Designing a minibinder against a bacterial glutaredoxin

The binder in this exercise covers a patch of bacterial glutaredoxin made mostly of helices and loops. The patch mixes aromatic rings and prolines with small polar side chains and charges of both signs.

The target sequence is: MSIEEKLKEQISKNNILIYMKGTPYEPRCGFSAKTVQILIDCEAEFSYVDVLANEEVRAVLPSISDWPTFPQVFVDGELIGGADIVSEMHESGELKKLLNP

The starting binder, 92 residues long, is: MELLERILARLDREMPDYRRASPAEKEVLRDFLREALEAKRRGENRRELFERYAAEAEAVFGDPDRADDYLAQAYRVLRRLYGEEQRRRARQ

Modelled complex:
């Protein structure tokens, strides 16, 4: 199975999934840190992938998702955005509704 | 007006970071958006394009986090306006 097929399956099989630089306990960039903290604040149950530990994922995912940077958050197989979109949705209250708090 | 021009006008209106960007930084963003839009319209794989502009933006901005932030903000506008255009064309 190609990396593209594996990523598409991973995205489709996880309710809430964040691709980030670092991990939720040790984020490696400020945007990843802010975004994952928002998920935690919404009491979301999410999976994560550290793209710094998975270079092939880091290289390939942007073309699959049509999003050039990290973090990237997927909900029910759809990219909802990176740090700025997630932050805006959080501030409006729409993110908590989307995440099924 | 051309979709690229609409995207750039929207950035100038809604993205303070774009308004504060240097001429060189704006040029990298405009080139990125132009090529990304062309590739998107042709249905082309964008892996190499995204990798190339991540490197070029880092070189021009001098900070990988700042470069990523600007690329993401600009691309968000592209996706929004591209989607609006596609929906407009799909309606009668």
């Amino acid at each position: 199975m190609s990396i593209e097929e594996k990523l598409k399956e991973q995205i489709s099989k996880n309710n809430i999934l964040i691709y980030m630089k670092g991990t939720p306990y040790e984020p490696r960039c400020g945007f990843s840190a802010k975004t994952v903290q928002i998920l935690i604040d919404c009491e979301a149950e999410f999976s994560y992938v550290d793209v710094l530990a998975n270079e092939e994922v880091r290289a390939v995912l942007p073309s699959i998702s049509d999003w050039p940077t990290f973090p990237q958050v997927f909900v029910d197989g759809e990219l909802i955005g990176g740090a700025d979109i997630v932050s805006e949705m959080h501030e409006s209250g729409e993110l908590k509704k989307l995440l099924n708090p | 007006m051309e979709l690229l021009e609409r995207i750039l006008a929207r950035l100038d209106r809604e993205m303070p970071d774009y308004r504060r960007a240097s001429p060189a930084e704006k040029e990298v963003l405009r080139d990125f958006l132009r090529e990304a839009l062309e590739a998107k319209r042709r249905g082309e794989n964008r892996r190499e394009l995204f990798e190339r502009y991540a490197a070029e933006a880092e070189a021009v901005f001098g900070d990988p986090d700042r470069a990523d932030d600007y690329l993401a903000q600009a691309y968000r506008v592209l996706r929004r306006l591209y989607g609006e255009e596609q929906r407009r064309r799909a309606r009668q």

Every structure here is a model, and every effect on binding is predicted by scoring those models rather than measured. Each mutant is made from the best design so far, the incumbent, and compared with it. Edits always refer to the binder.

Problem. D69 lies in helix 5 of the starting binder, which cannot be placed reliably on the target, so its contacts are unknown. Is D69A expected to enhance or reduce affinity?

Solution. It is expected to enhance it, and the mutant becomes the incumbent. A69 rests against target F31. A methyl group probably suits that aromatic ring better than a carboxylate, which is costly to remove from water.

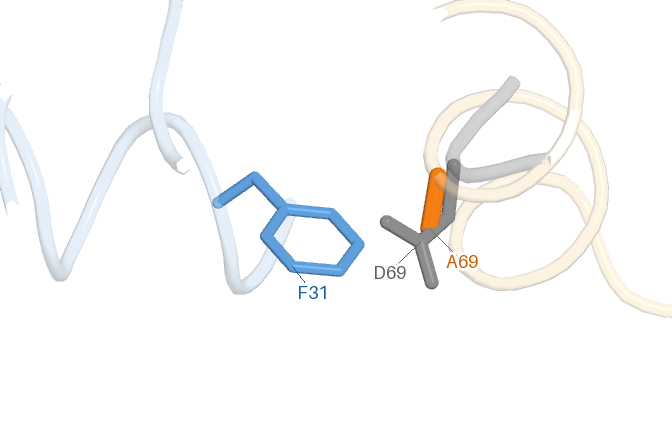
D69A beside target F31, with the old side chain gray, the new one orange and target residues blue, as in all the close-ups. In every panel, a dashed line is a polar contact in that particular model; the text follows the consensus of the predictions, so the two can differ.

Problem. Binder L71, in helix 5, only grazes target P68 and T69. Is the predicted effect of L71R enhancing, neutral or detrimental?

Solution. Strongly detrimental, so the incumbent stays. The mutant has no dependable bound arrangement, which leaves no contacts to explain the loss.

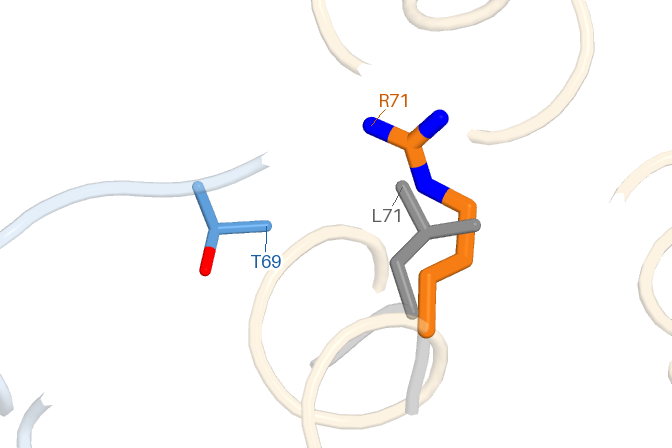
L71R near target T69, with the mutant laid onto the earlier design's pose.

Problem. Binder Y75, in helix 5, hydrogen-bonds to target D66 and lies against D66, W67 and P68. Does Y75N strengthen predicted binding?

Solution. No, predicted binding gets far weaker, and the binder's placement becomes uncertain. Asparagine can form hydrogen bonds, but it probably lacks the reach and broad face that tyrosine offers this loop.

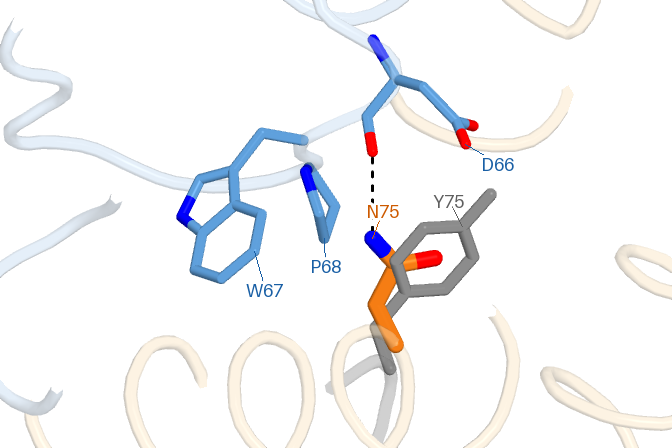
Y75N with target D66, W67 and P68.

Problem. Binder R47, in helix 4, leans on target V60. Is R47L predicted to be a gain-of-affinity edit?

Solution. No, it reduces predicted affinity. L47 meets target A59 and V60, and its backbone hydrogen-bonds to S63. Binder A72 gains contact with target W67, while binder R79 trades a backbone hydrogen bond for a salt bridge at target D66. These contacts do not readily explain the decline.

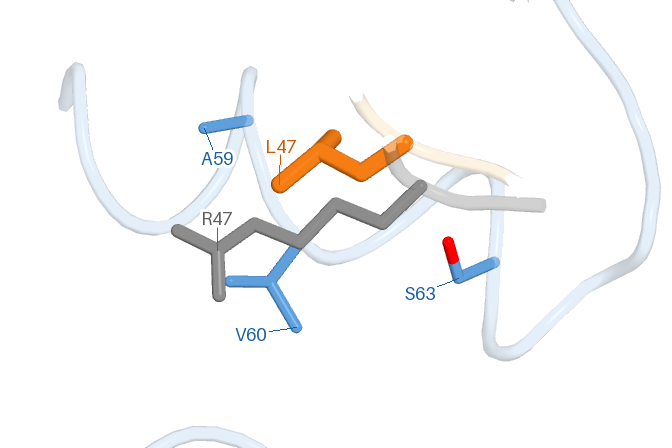
R47L with target A59, V60 and S63.

Problem. Binder P64, in helix 5, makes no consistent contact with the target. Is P64E expected to raise or lower affinity?

Solution. It is expected to raise it, and the edit joins D69A in the incumbent. E64 forms salt bridges with target K21 and R58. The likely benefit is a negative charge within reach of these basic side chains, though removing proline may also help the helix.

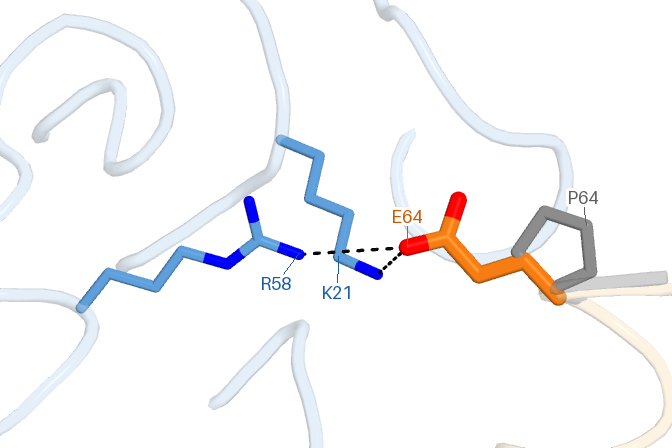
P64E with target K21 and R58.

Problem. Binder F50, in helix 4, sits against target P62 and P68. How would you classify the computed effect of F50W: enhancing, neutral or detrimental?

Solution. Detrimental, by a wide margin. W50 keeps the proline contacts and adds target S63, while binder R79 switches from a backbone hydrogen bond to a salt bridge with target D66. The larger ring may fit awkwardly, but the contacts show no clear cause.

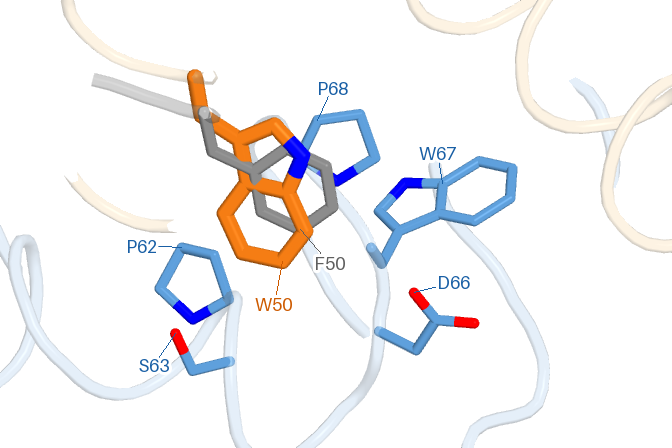
F50W with target P62, S63, D66, W67 and P68.

Problem. Binder F32, in helix 3, presses on target P68. Does F32P strengthen binding in the model?

Solution. No, modelled binding gets weaker. P32 has no lasting target contact, and binder R76 loses target I85, although binder L71 settles against target T69. Proline removes the aromatic surface and may also distort the helix.

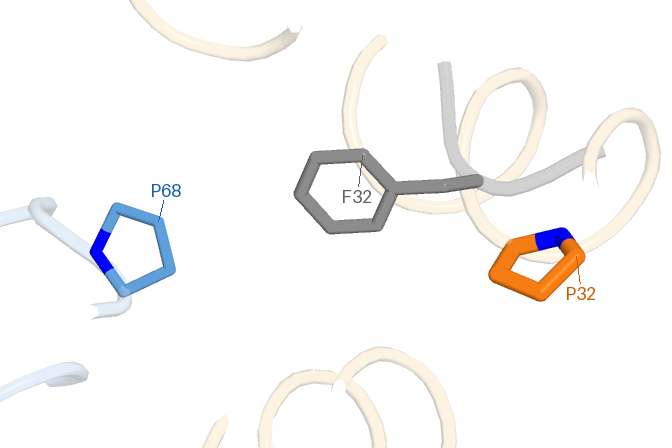
F32P beside target P68.

Problem. Binder R76, in helix 5, lies along target W67 and I85 and forms salt bridges with D84 and E88. Does R76F bring a predicted gain in affinity?

Solution. No, predicted affinity falls sharply, and the mutant cannot be positioned with confidence. Arginine offers both a nonpolar stem and a charged tip, and phenylalanine presumably cannot stand in for the tip.

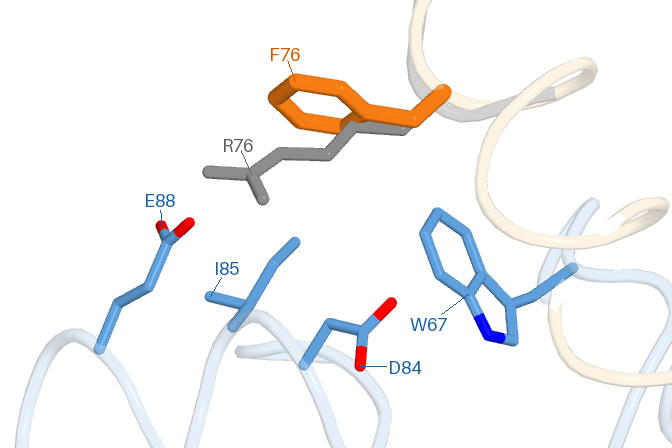
R76F with target W67, D84, I85 and E88.

Problem. In the incumbent, which now carries D69A/P64E, binder L71 still just brushes target P68 and T69. Is L71R expected to enhance or reduce affinity here?

Solution. It is expected to enhance it greatly, and the incumbent becomes D69A/P64E/L71R. R71 packs against target T69. Only P64E separates this mutant from the earlier L71R mutant, so the E64 salt bridges may secure a pose in which arginine is useful. An edit's effect can depend on the rest of the sequence.

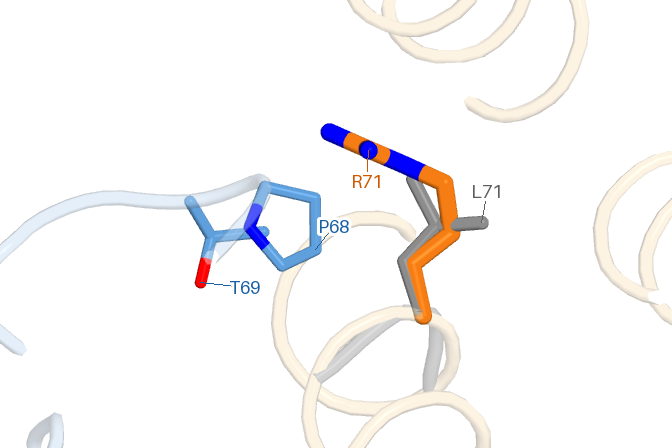
L71R with target P68 and T69.

Problem. Binder R79, in helix 5, hydrogen-bonds to the backbone of target S65 and D66 and rests on W67. Is R79L enhancing, neutral or detrimental to predicted affinity?

Solution. Detrimental. L79 retains target W67, and binder E51 gains contact with target A59, but the hydrogen bonds are gone. Nonpolar contact alone seems insufficient here.

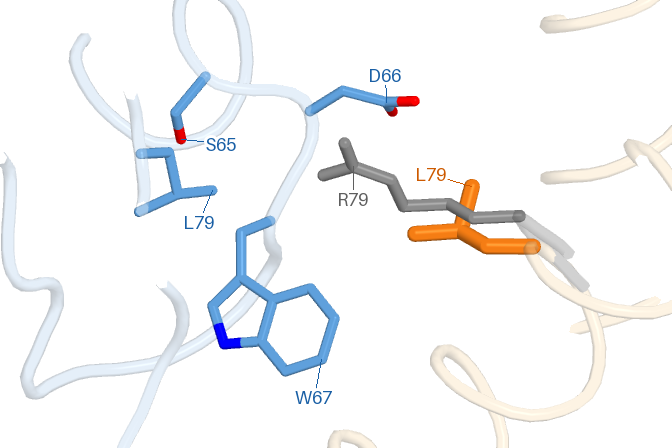
Binder edit R79L with target S65, D66, W67 and the target's own L79.

Problem. Binder R76 now pairs its charge with target E88 and still lies along W67 and I85. Does R76H tighten predicted binding?

Solution. No, predicted binding weakens. H76 keeps target W67 and I85, and binder Q73 gains packing and a hydrogen bond with target D84. These apparently fail to repay the lost salt bridge, which a shorter, mostly neutral histidine is poorly equipped to make.

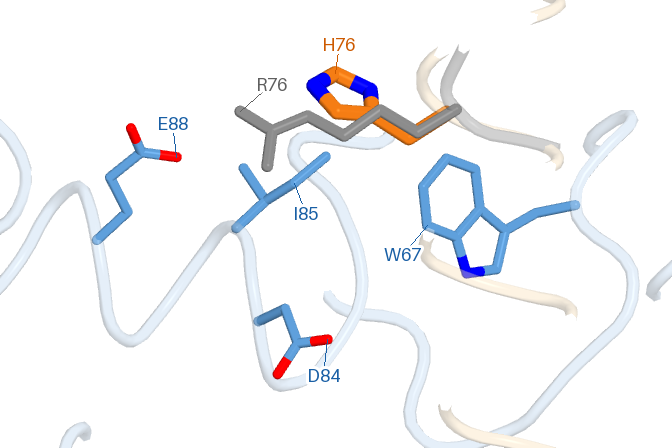
R76H with target W67, D84, I85 and E88.

Problem. Binder A72, in helix 5, makes only glancing contact with target W67 and T69. Is A72Y a gain-of-affinity edit in the model?

Solution. No, modelled affinity drops steeply. Y72 lies against target W67, T69 and D84. Binder E51 gains target A59, and binder R71 hydrogen-bonds to the backbone of target P68, but binder R47 and D65 lose target A59 and F31, respectively. The bulky ring probably shifts the binder out of its seat.

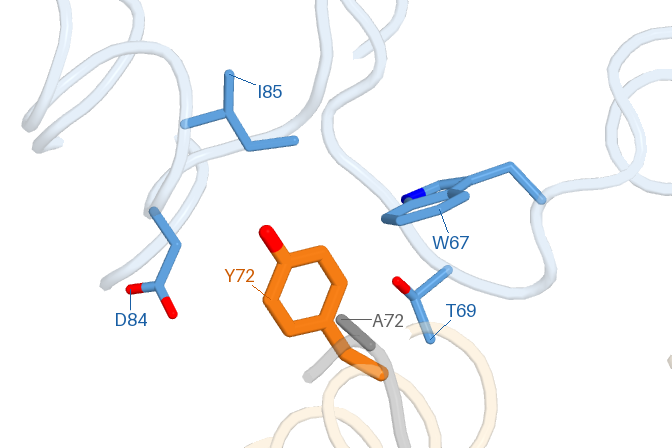
A72Y with target W67, T69, D84 and I85.

Problem. With L71R in place, binder R76 has its contacts with target W67, I85 and E88. Is R76F expected to be affinity-enhancing or affinity-reducing in this setting?

Solution. It is expected to be strongly reducing. This time the model gives a pose, with F76 against target W67 and I85 but no salt bridge. Taken with R76H, this suggests that the positive charge matters.

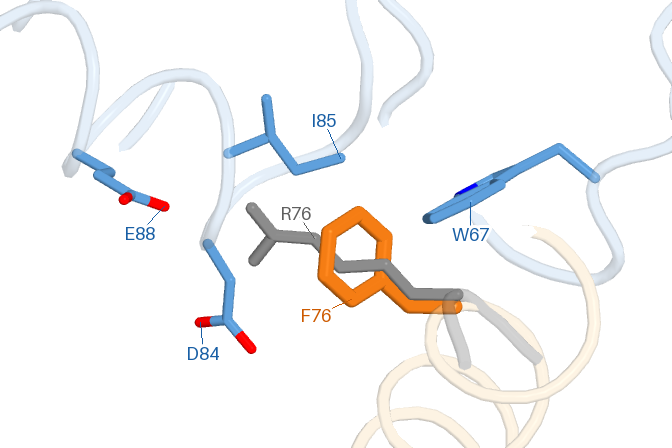
R76F in the design carrying L71R, with target W67, D84, I85 and E88.

Problem. Binder E51, in helix 4, skims target A59. Would you class the predicted effect of E51R as enhancing, neutral or detrimental?

Solution. About neutral, and the incumbent stays. R51 finds no steady partner on the target. The position is probably too peripheral for a charge reversal to matter much.

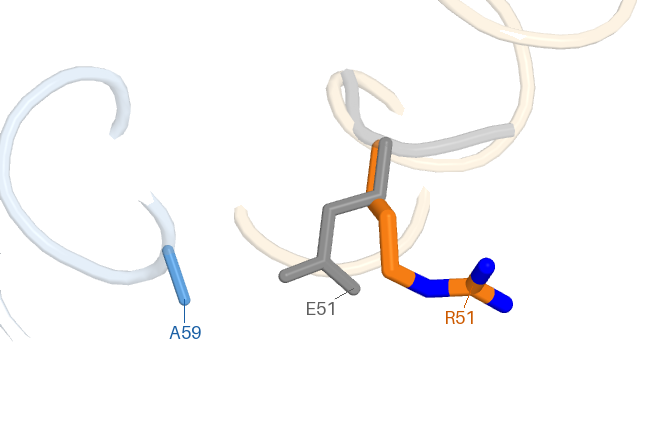
E51R near target A59.

Problem. Binder A72 lightly touches target W67 and T69. Does A72H strengthen computed binding?

Solution. No, computed binding gets much weaker. H72 packs against and hydrogen-bonds to target W67, T69 and D84, and binder E51 gains target A59. As with tyrosine, however, binder R47 loses target A59 and binder D65 loses target F31. Added bulk again seems to disturb the wider fit.

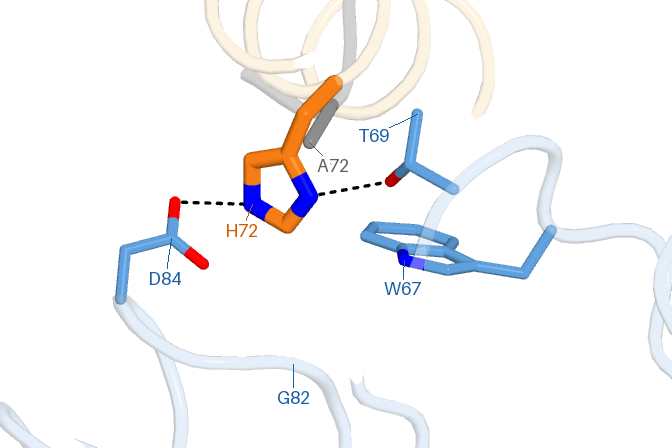
A72H with target W67, T69, G82 and D84.

Problem. Binder D65, in helix 5, rests against target F31. Is D65A predicted to gain affinity?

Solution. No, the predicted loss is large. A65 hardly reaches target F31, so the shorter side chain probably gives up useful contact. The same exchange helps at binder position 69, beside the same ring, so each position needs judging separately.

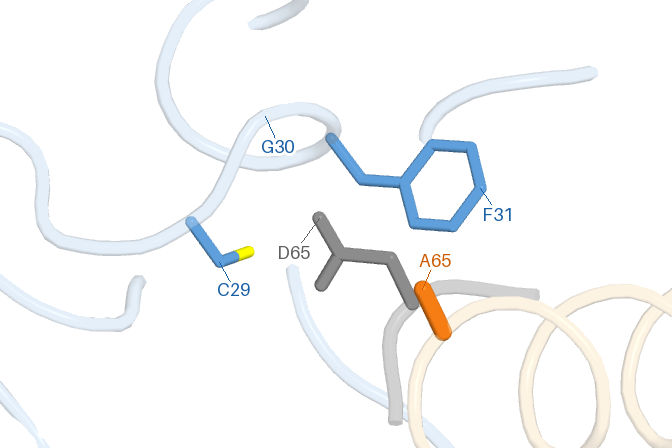
D65A with target C29, G30 and F31.

Problem. Return to binder A72 and its faint contact with target W67 and T69. Is A72D expected to enhance or reduce affinity?

Solution. It is expected to reduce it greatly. D72 hydrogen-bonds to target W67 and T69 and packs against W67, while binder Q73 gains contact with target D84. A charge near acidic D84 may be unwelcome, but the heavy losses with tyrosine, histidine and aspartate alike point to limited room.

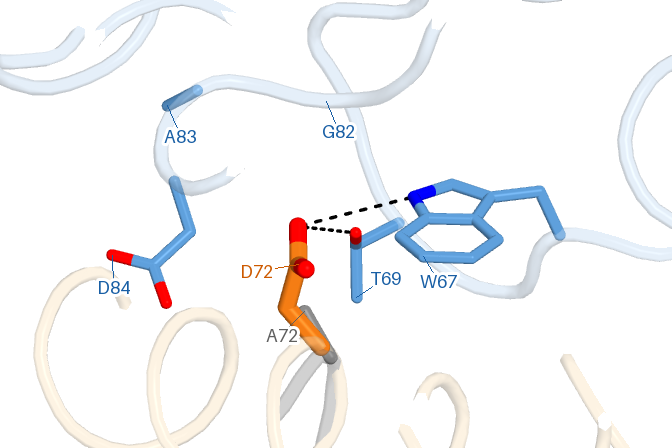
A72D with target W67, T69, G82, A83 and D84.

Problem. Binder R79 holds the backbone of target S65 and D66 through hydrogen bonds and leans on W67. Is the modelled effect of R79F enhancing, neutral or detrimental?

Solution. Severely detrimental. F79 merely brushes target D66, although binder Y75 gains contact with target W67. Like leucine, phenylalanine cannot supply the hydrogen bonds. It also loses its own hold on W67, which may explain the larger penalty.

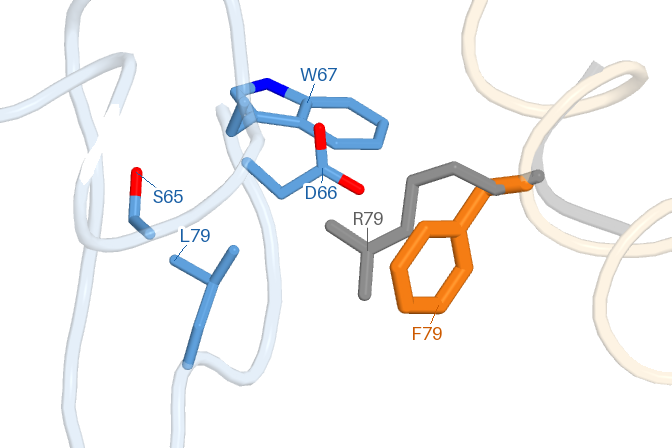
Binder edit R79F with target S65, D66, W67 and the target's own L79.

The best design overall is D69A/P64E/L71R. It is predicted to bind far better than the starting design, and its interface is modelled with confidence.

Its sequence is: MELLERILARLDREMPDYRRASPAEKEVLRDFLREALEAKRRGENRRELFERYAAEAEAVFGDEDRADAYRAQAYRVLRRLYGEEQRRRARQ

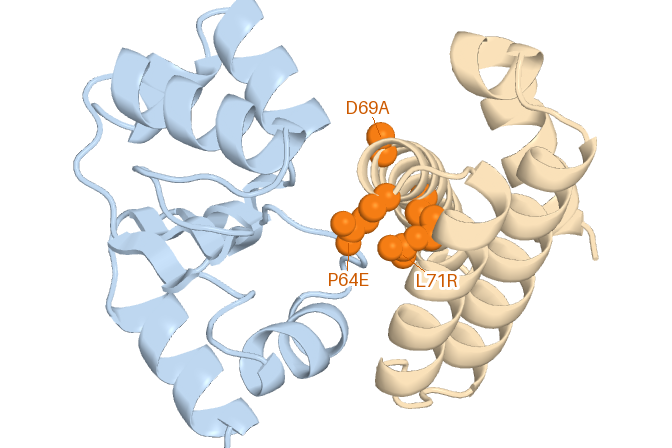
The whole final complex, with the target pale blue, the binder pale orange and the side chains that differ from the start as orange spheres.

For this target, the predictions favor an interface carried mainly by binder helix 5. At one end they favor glutamate at position 64, facing target K21 and R58, with aspartate at 65 and alanine at 69 against target F31. In the middle they favor arginine at 71 against target T69, though only with E64 present, and a small alanine at 72. Farther along, they favor tyrosine at 75 on target D66 and P68, arginine at 76 spanning target W67, I85 and E88, and arginine at 79 bonding to the backbone of target S65 and D66.

From the neighboring helices, the predictions favor phenylalanines at binder positions 32 and 50 against the target's prolines, and arginine over leucine at 47, while 51 tolerates either charge. Binder K40 and R46 form modelled salt bridges with target D66, as does binder D68 with target K21, but no mutant tests their worth.

The predictions disfavor enlarging binder positions 50 or 72, shortening 65 or 75, placing proline at 32, and replacing the arginines at 76 or 79 with uncharged side chains. Several losing mutants add contacts, so the models appear to reward side chains whose size and charge suit the whole interface over those that simply touch more of the target.